# Variants of a minibinder against a Nocardioides SsgA family regulator

The starting design is a 74-residue minibinder that lays its first strand along the strands of its target, an SsgA family sporulation/cell division regulator from Nocardioides.

Target sequence: MDARGRSVELPAGLRYDPLDPWAVEIAFGRTGEEVRWLIGRELLMVGRTDPVGEGDVLVSPSIDERGRASVILELCSPSGRLIAQLSTRELTAFLDRTVAAVPPGTEQVDLDRLVAALVSASE

Starting design: SKRPPVIEFYFDDAEENPGLVYAFVLVRLEIVNATREFAEQMARIMAEALPPDYYVEMVEINGRIYFYVRRRPR

The predicted pose of the binder on its target:
């Protein structure tokens, strides 16, 4: 632990919903009281090897203190900036599961299902 | 009952929808140029991730906010 308290290791949730196939959600805290960010799936994929950015998000490759591949996320908002470092291996395992669900280049909004969901919710 | 395990914070129940993808990862986090409200929110989140004997002390020095992880005396 840094004696200055500027860097803390904590668990975060990654979530991918094929109904919004371009985005990954990262969340800190428990359900209902969390801080959440939406990050482009492609940005995360590319950012494991090349620094890339879009809007309030920068993703870049790095190396952790044990020499293992890591990914740095810089998440900016009016309330502050989060700099998050996570294992490339763990991120890759998650992204591979999203690829199995929705292969890159096949992302689409299913308007028929979306309309059906909206009609059901109004009943 | 004690502080809940950190892992349970991110999983309510197993999702049976095969389309949704979830993962739980460890993240080393740094916070910069935060409003006091945001810093306090993040301090609470960090404190919930710590073992029972530890807490987070938030200290403001020259307009910068620092987080210290400390252990309670037994």
């Amino acid at each position: 632990m840094d004696a200055r308290g500027r860097s803390v290791e904590l668990p975060a949730g990654l979530r991918y919903d094929p109904l919004d196939p371009w985005a990954v959600e990262i969340a800190f805290g428990r359900t209902g009281e969390e801080v959440r960010w939406l990050i482009g799936r492609e940005l995360l994929m590319v950012g494991r090897t090349d620094p890339v950015g879009e809007g309030d998000v920068l993703v870049s490759p790095s190396i952790d203190e044990r020499g293992r591949a890591s990914v740095i996320l810089e998440l900016c908002s009016p309330s502050g900036r989060l700099i998050a470092q996570l294992s490339t291996r763990e991120l890759t395992a998650f992204l591979d599961r999203t690829v199995a669900a929705v292969p890159p280049g096949t992302e689409q909004v299913d308007l028929d299902r979306l309309v059906a969901a909206l009609v059901s919710a109004s009943e | 009952s004690k502080r809940p395990p950190v892992i349970e914070f991110y999983f309510d129940d197993a999702e049976e929808n095969p389309g949704l993808v979830y993962a739980f990862v460890l993240v080393r986090l740094e916070i910069v140029n935060a409003t006091r409200e945001f810093a306090e929110q993040m301090a609470r989140i960090m404190a919930e991730a710590l073992p029972p004997d530890y807490y987070v002390e938030m200290v403001e020095i020259n307009g910068r906010i620092y987080f210290y992880v400390r252990r309670r005396p037994r």

Binder residues V21 to V32 form a ladder of backbone hydrogen bonds with the target, while V27 and L29 rest against target F28 and A84. On the binder's helix, F38 and M42 cover target V35, and E48 pairs with target R30.

All structures and binding outcomes here are computed predictions, not assay results. Each round is compared with the parent, the best design up to that point.

## Round 1: L29→F

After L29→F, the binder likely binds as before. This strand leucine touches target L10, F28, L82 and A84. Phenylalanine loses F28 and the backbone bond to target V8, though contacts gained elsewhere may compensate. The parent keeps leucine.

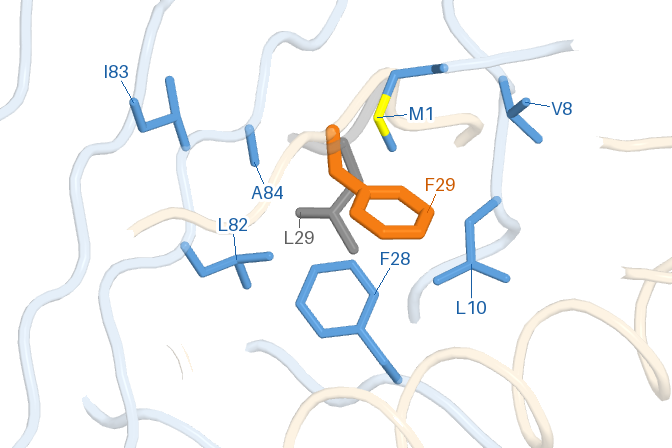
L29→F, with the old side chain gray, the new one orange, and target residues, including L10, F28 and L82, blue. Only one of the repeated predictions is pictured each time, with dashes for its possible hydrogen bonds; the discussion ignores those that don't recur across predictions.

## Round 2: A34→F + Y68→I

The A34→F + Y68→I variant is expected to bind less tightly than the parent. Binder loop residue A34 grazes target S79 and G80, and Y68, on the third strand, lies against target A3 and R4. The variant cannot be placed reliably, so contacts do not explain the loss. Both swaps are dropped.

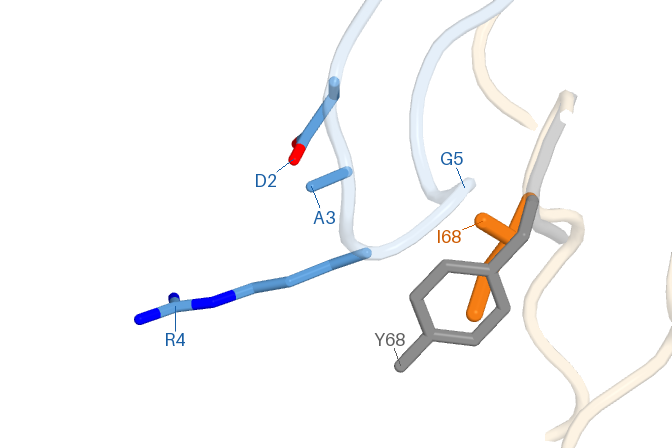
Y68→I, laid onto the parent's pose, beside target D2, A3, R4 and G5.

## Round 3: F9→D

The F9→D variant shows better predicted binding and becomes the parent. In this loop, phenylalanine leans on target R30, whereas aspartate hydrogen-bonds to target T31. Binder Y10 also gains contact with target G13, L14 and R15. These gains plausibly outweigh the like charge of nearby target E34.

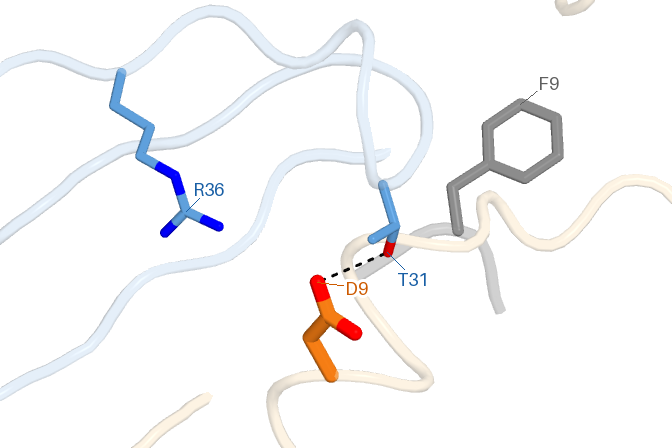
F9→D near target T31 and R36, with the old binder laid onto the new pose.

## Round 4: V32→E

After V32→E, predicted binding is about the same. Glutamate keeps the strand's backbone bond to target R81, replaces valine's packing there with a salt bridge, and reaches target I83. The cost of shedding water may offset the charge pairing. Valine stays.

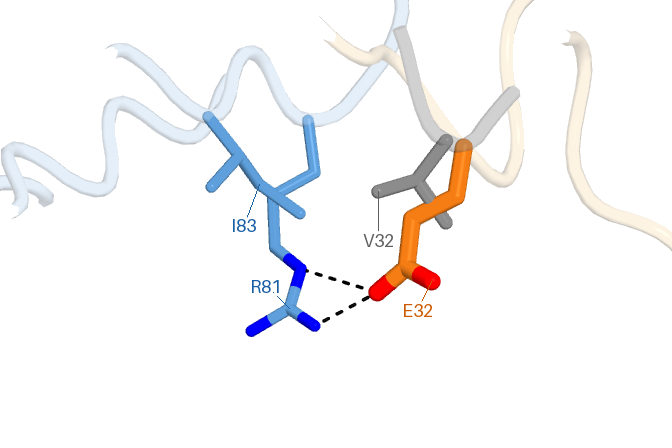
V32→E beside target R81 and I83.

## Round 5: E30→M + A34→S

The E30→M + A34→S variant is predicted to bind less tightly than the parent and is set aside. Methionine keeps the strand's backbone bond to target I83 but gives up the salt bridge to target R6. Serine, like alanine, only brushes target S79 and G80. The lost charge pair is a plausible cause, although neither swap is tested alone.

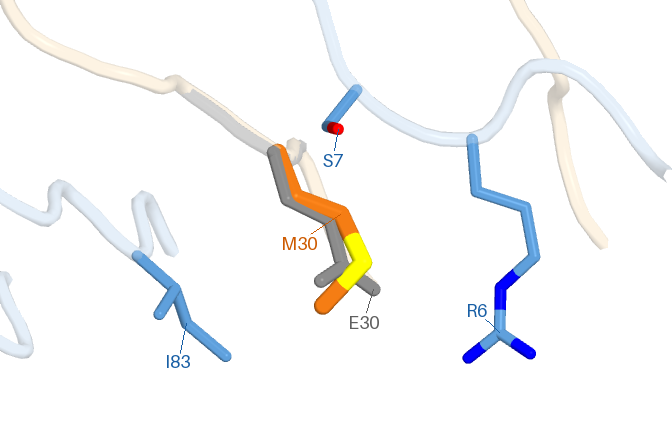
E30→M with target R6, S7 and I83.

## Round 6: I31→V

The I31→V variant shows far better predicted binding and is carried forward. Isoleucine at this strand position hardly reaches target R6 and R81, while valine settles against target L82. Being one carbon smaller may let it fit this hydrophobic spot without crowding.

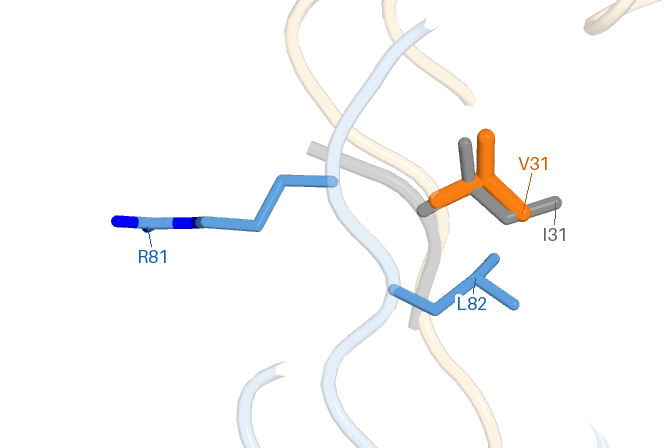
I31→V next to target R81 and L82.

## Round 7: F67→L

After F67→L, the binder is predicted to bind tighter, making this the new parent. Both side chains, on the third strand, merely skim target R6, and no new contact explains the gain. Leucine may suit the binder's own fold better.

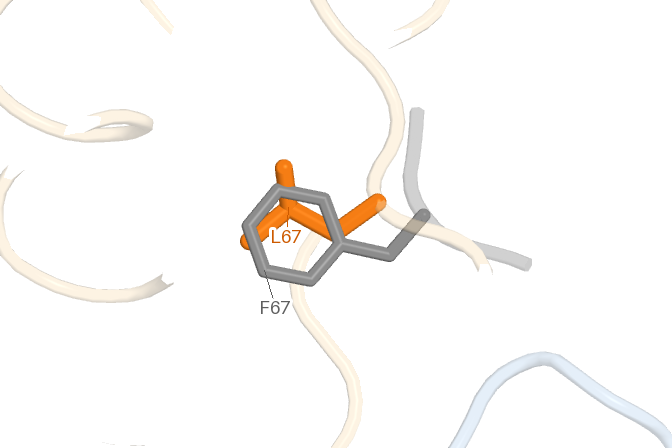
F67→L, with no target residue close enough to draw.

## Round 8: V32→M

The V32→M variant is expected to bind about as well as the parent. Methionine retains valine's backbone bond and packing with target R81 and extends to target I83. As with glutamate, the longer reach brings no clear benefit, so valine remains.

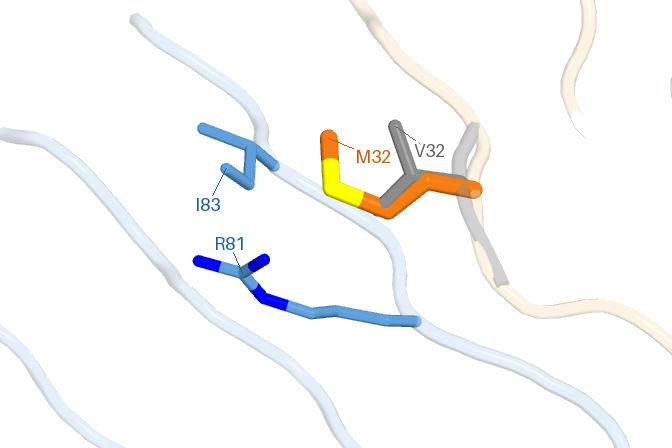
V32→M alongside target R81 and I83.

## Round 9: P5→D

The P5→D variant shows essentially unchanged predicted binding. The loop proline sits at the fringe of target R30. Aspartate stays similarly distant from target R30 and T31 and forms no salt bridge. Proline is retained.

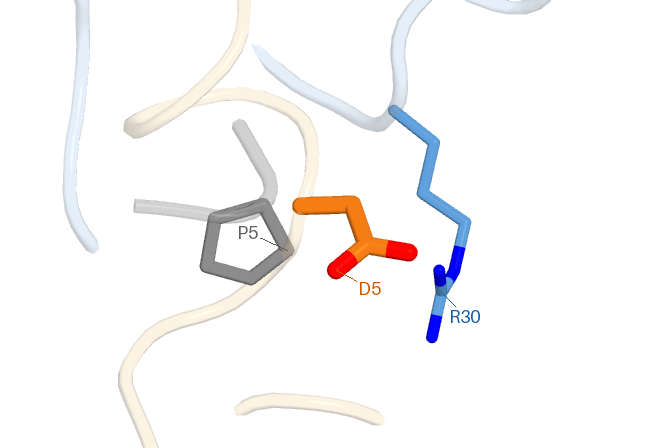
P5→D near target R30.

## Round 10: Y54→F

After Y54→F, modelled binding holds level. Removing the hydroxyl from this second-strand residue ends its steady contact with target M1, which suggests that the contact contributes little. The parent stands.

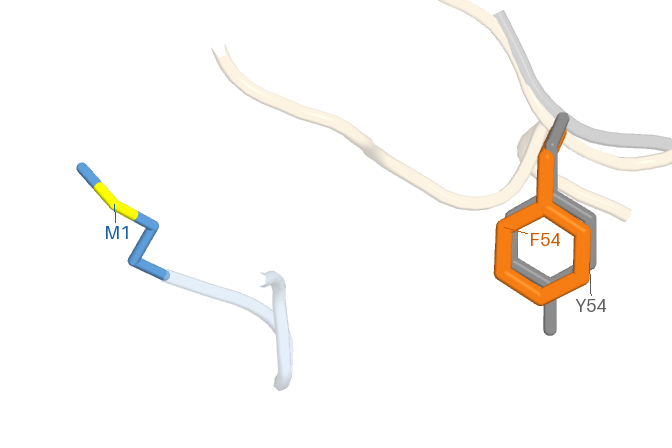
Y54→F with target M1.

## Round 11: V6→T

The V6→T variant is predicted to match the parent and is not kept. Threonine, similar in size but more polar, loses valine's loop contact with target P11. Binder P5 and Y10 make new contacts with that proline, perhaps balancing the loss.

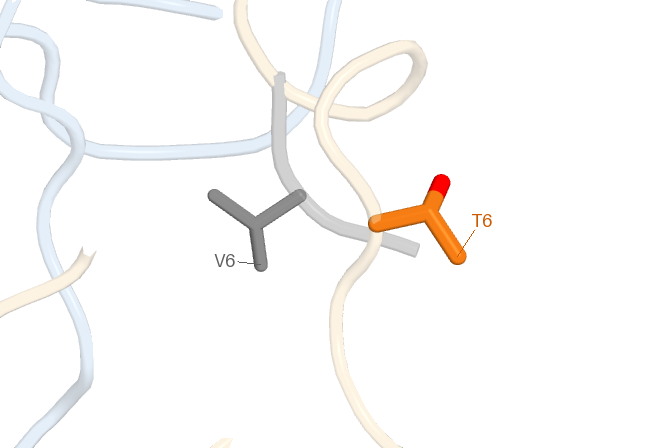
V6→T, with the old binder laid onto the new pose and no target residue near enough to draw.

## Round 12: D12→P + F24→L

The D12→P + F24→L variant shows better computed binding, and both swaps enter the parent. Loop residue D12 has no lasting target contact, whereas proline rests on target T31, and binder D9 gains a backbone bond to that threonine. On the strand, leucine loosens phenylalanine's contact with target G13. Proline may steady the loop, but the credit cannot be divided between the swaps.

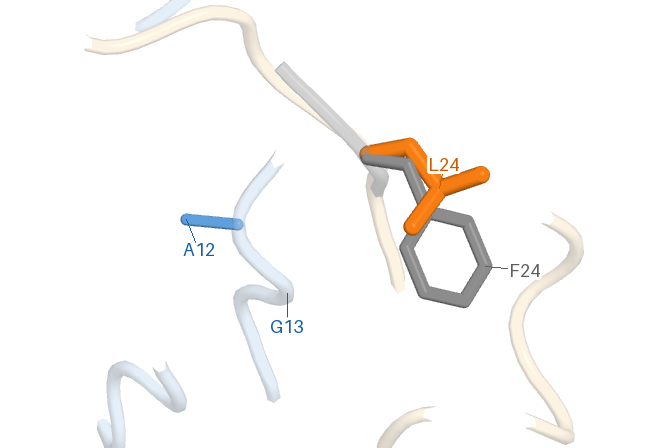
F24→L beside target A12 and G13.

## Round 13: L50→W

After L50→W, the binder is predicted to bind far more loosely, so leucine stays. Either loop residue touches target V8, and the contacts do not account for the drop. The bulky indole may crowd the binder's own packing.

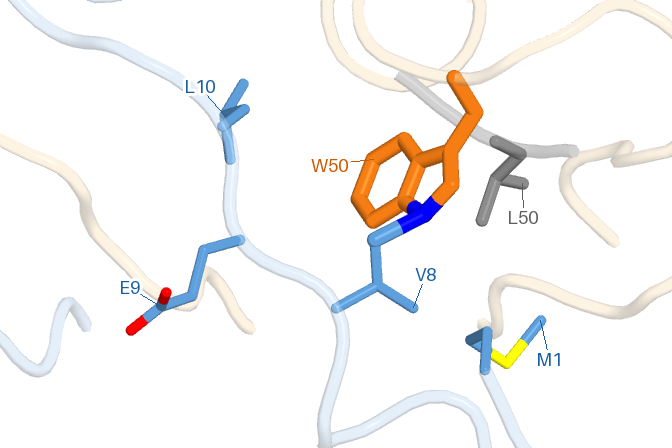
L50→W with target M1, V8, E9 and L10.

## Round 14: L67→Y

The L67→Y variant is expected to bind much less tightly than the parent and is discarded. Tyrosine only grazes target G5 and R6, but binder E30 loses its salt bridge to target R6 and its packing against target I83. Since phenylalanine also ranks below leucine, an aromatic ring seems to fit poorly here.

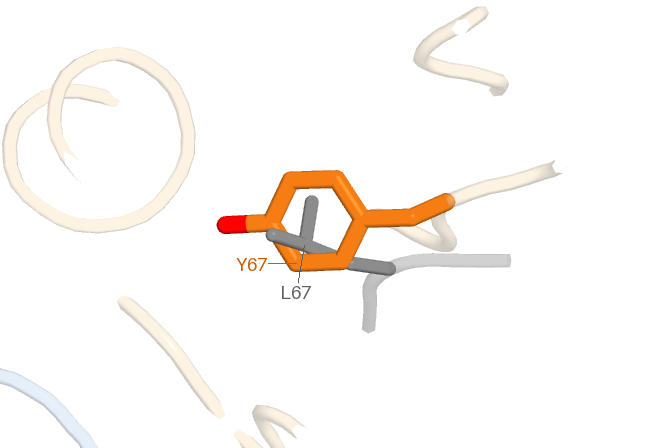
L67→Y, with no target residue within drawing range.

## Round 15: V31→Y + F38→Y

The V31→Y + F38→Y variant shows far poorer predicted binding and is not adopted. In the parent, strand residue V31 and helix residue F38 both press against target L82, and neither tyrosine keeps that packing. Added bulk and hydroxyls probably suit this nonpolar patch badly, though either swap could be responsible.

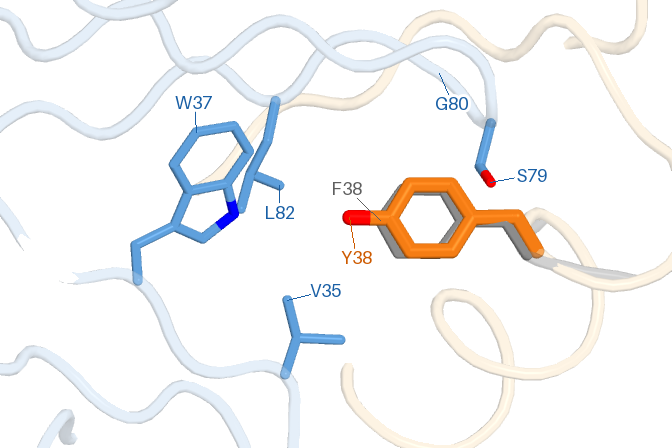
F38→Y among target V35, W37, S79, G80 and L82.

## Round 16: D9→M

After D9→M, the binder is expected to bind more loosely, and aspartate stays. Methionine preserves the loop's packing against target R30 and backbone bonds to target T31, so these contacts do not explain the decline. Aspartate outranks both methionine and phenylalanine, suggesting that a small acidic residue suits the surroundings of target R30 and R36.

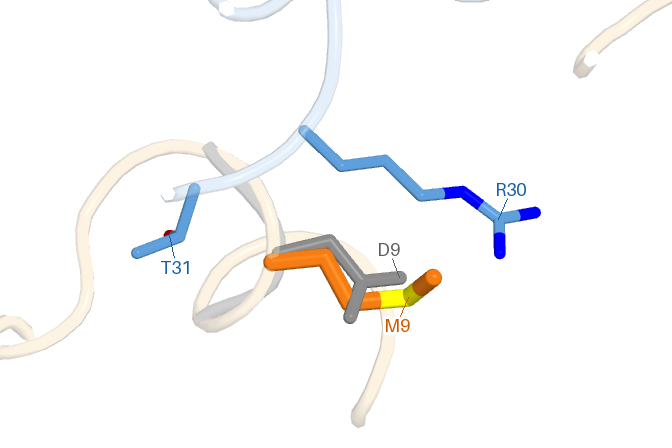
D9→M beside target R30 and T31.

## The resulting design

The best design carries F9→D + D12→P + F24→L + I31→V + F67→L. It is predicted to bind far better than the start, with a confidently modelled interface.

Final sequence: SKRPPVIEDYFPDAEENPGLVYALVLVRLEVVNATREFAEQMARIMAEALPPDYYVEMVEINGRIYLYVRRRPR

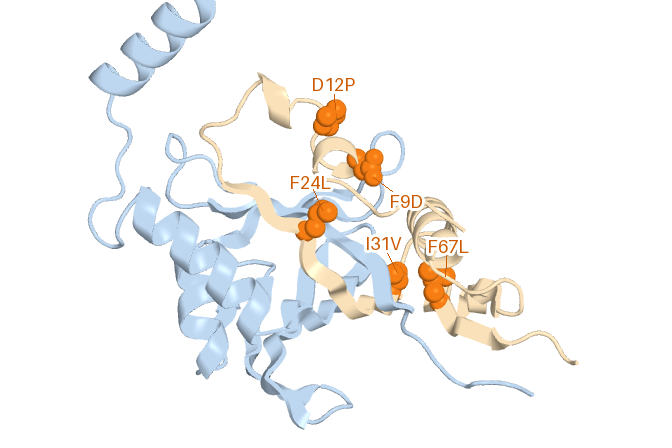
The whole final complex, with the target pale blue, the binder pale orange, and side chains that differ from the start as orange spheres.

## What this target wants from a binder

The predictions favor a long binder strand, V21 to V32, that pairs with the target's backbone and sets hydrophobic residues at 27 and 29 against target L10 and F28. Around target L82, they favor a compact valine at binder position 31, accompanied by nonpolar F38 and M42. The best design also pairs binder E30, E48 and D13 with target R6, R30 and R15, respectively, though none of these salt bridges is tested alone.

In the binder loop near target T31, aspartate is preferred at 9, and proline at 12 is favored jointly with strand residue L24. Leucine is the best residue tried at binder positions 50 and 67.

On the binder, the predictions argue against tryptophan at 50, aromatics at 67, large hydrophobic residues at 9, and tyrosines together at 31 and 38. The paired swaps A34→F + Y68→I and E30→M + A34→S are also disfavored, while those tried at 5, 6, 29, 32 and 54 make little predicted difference.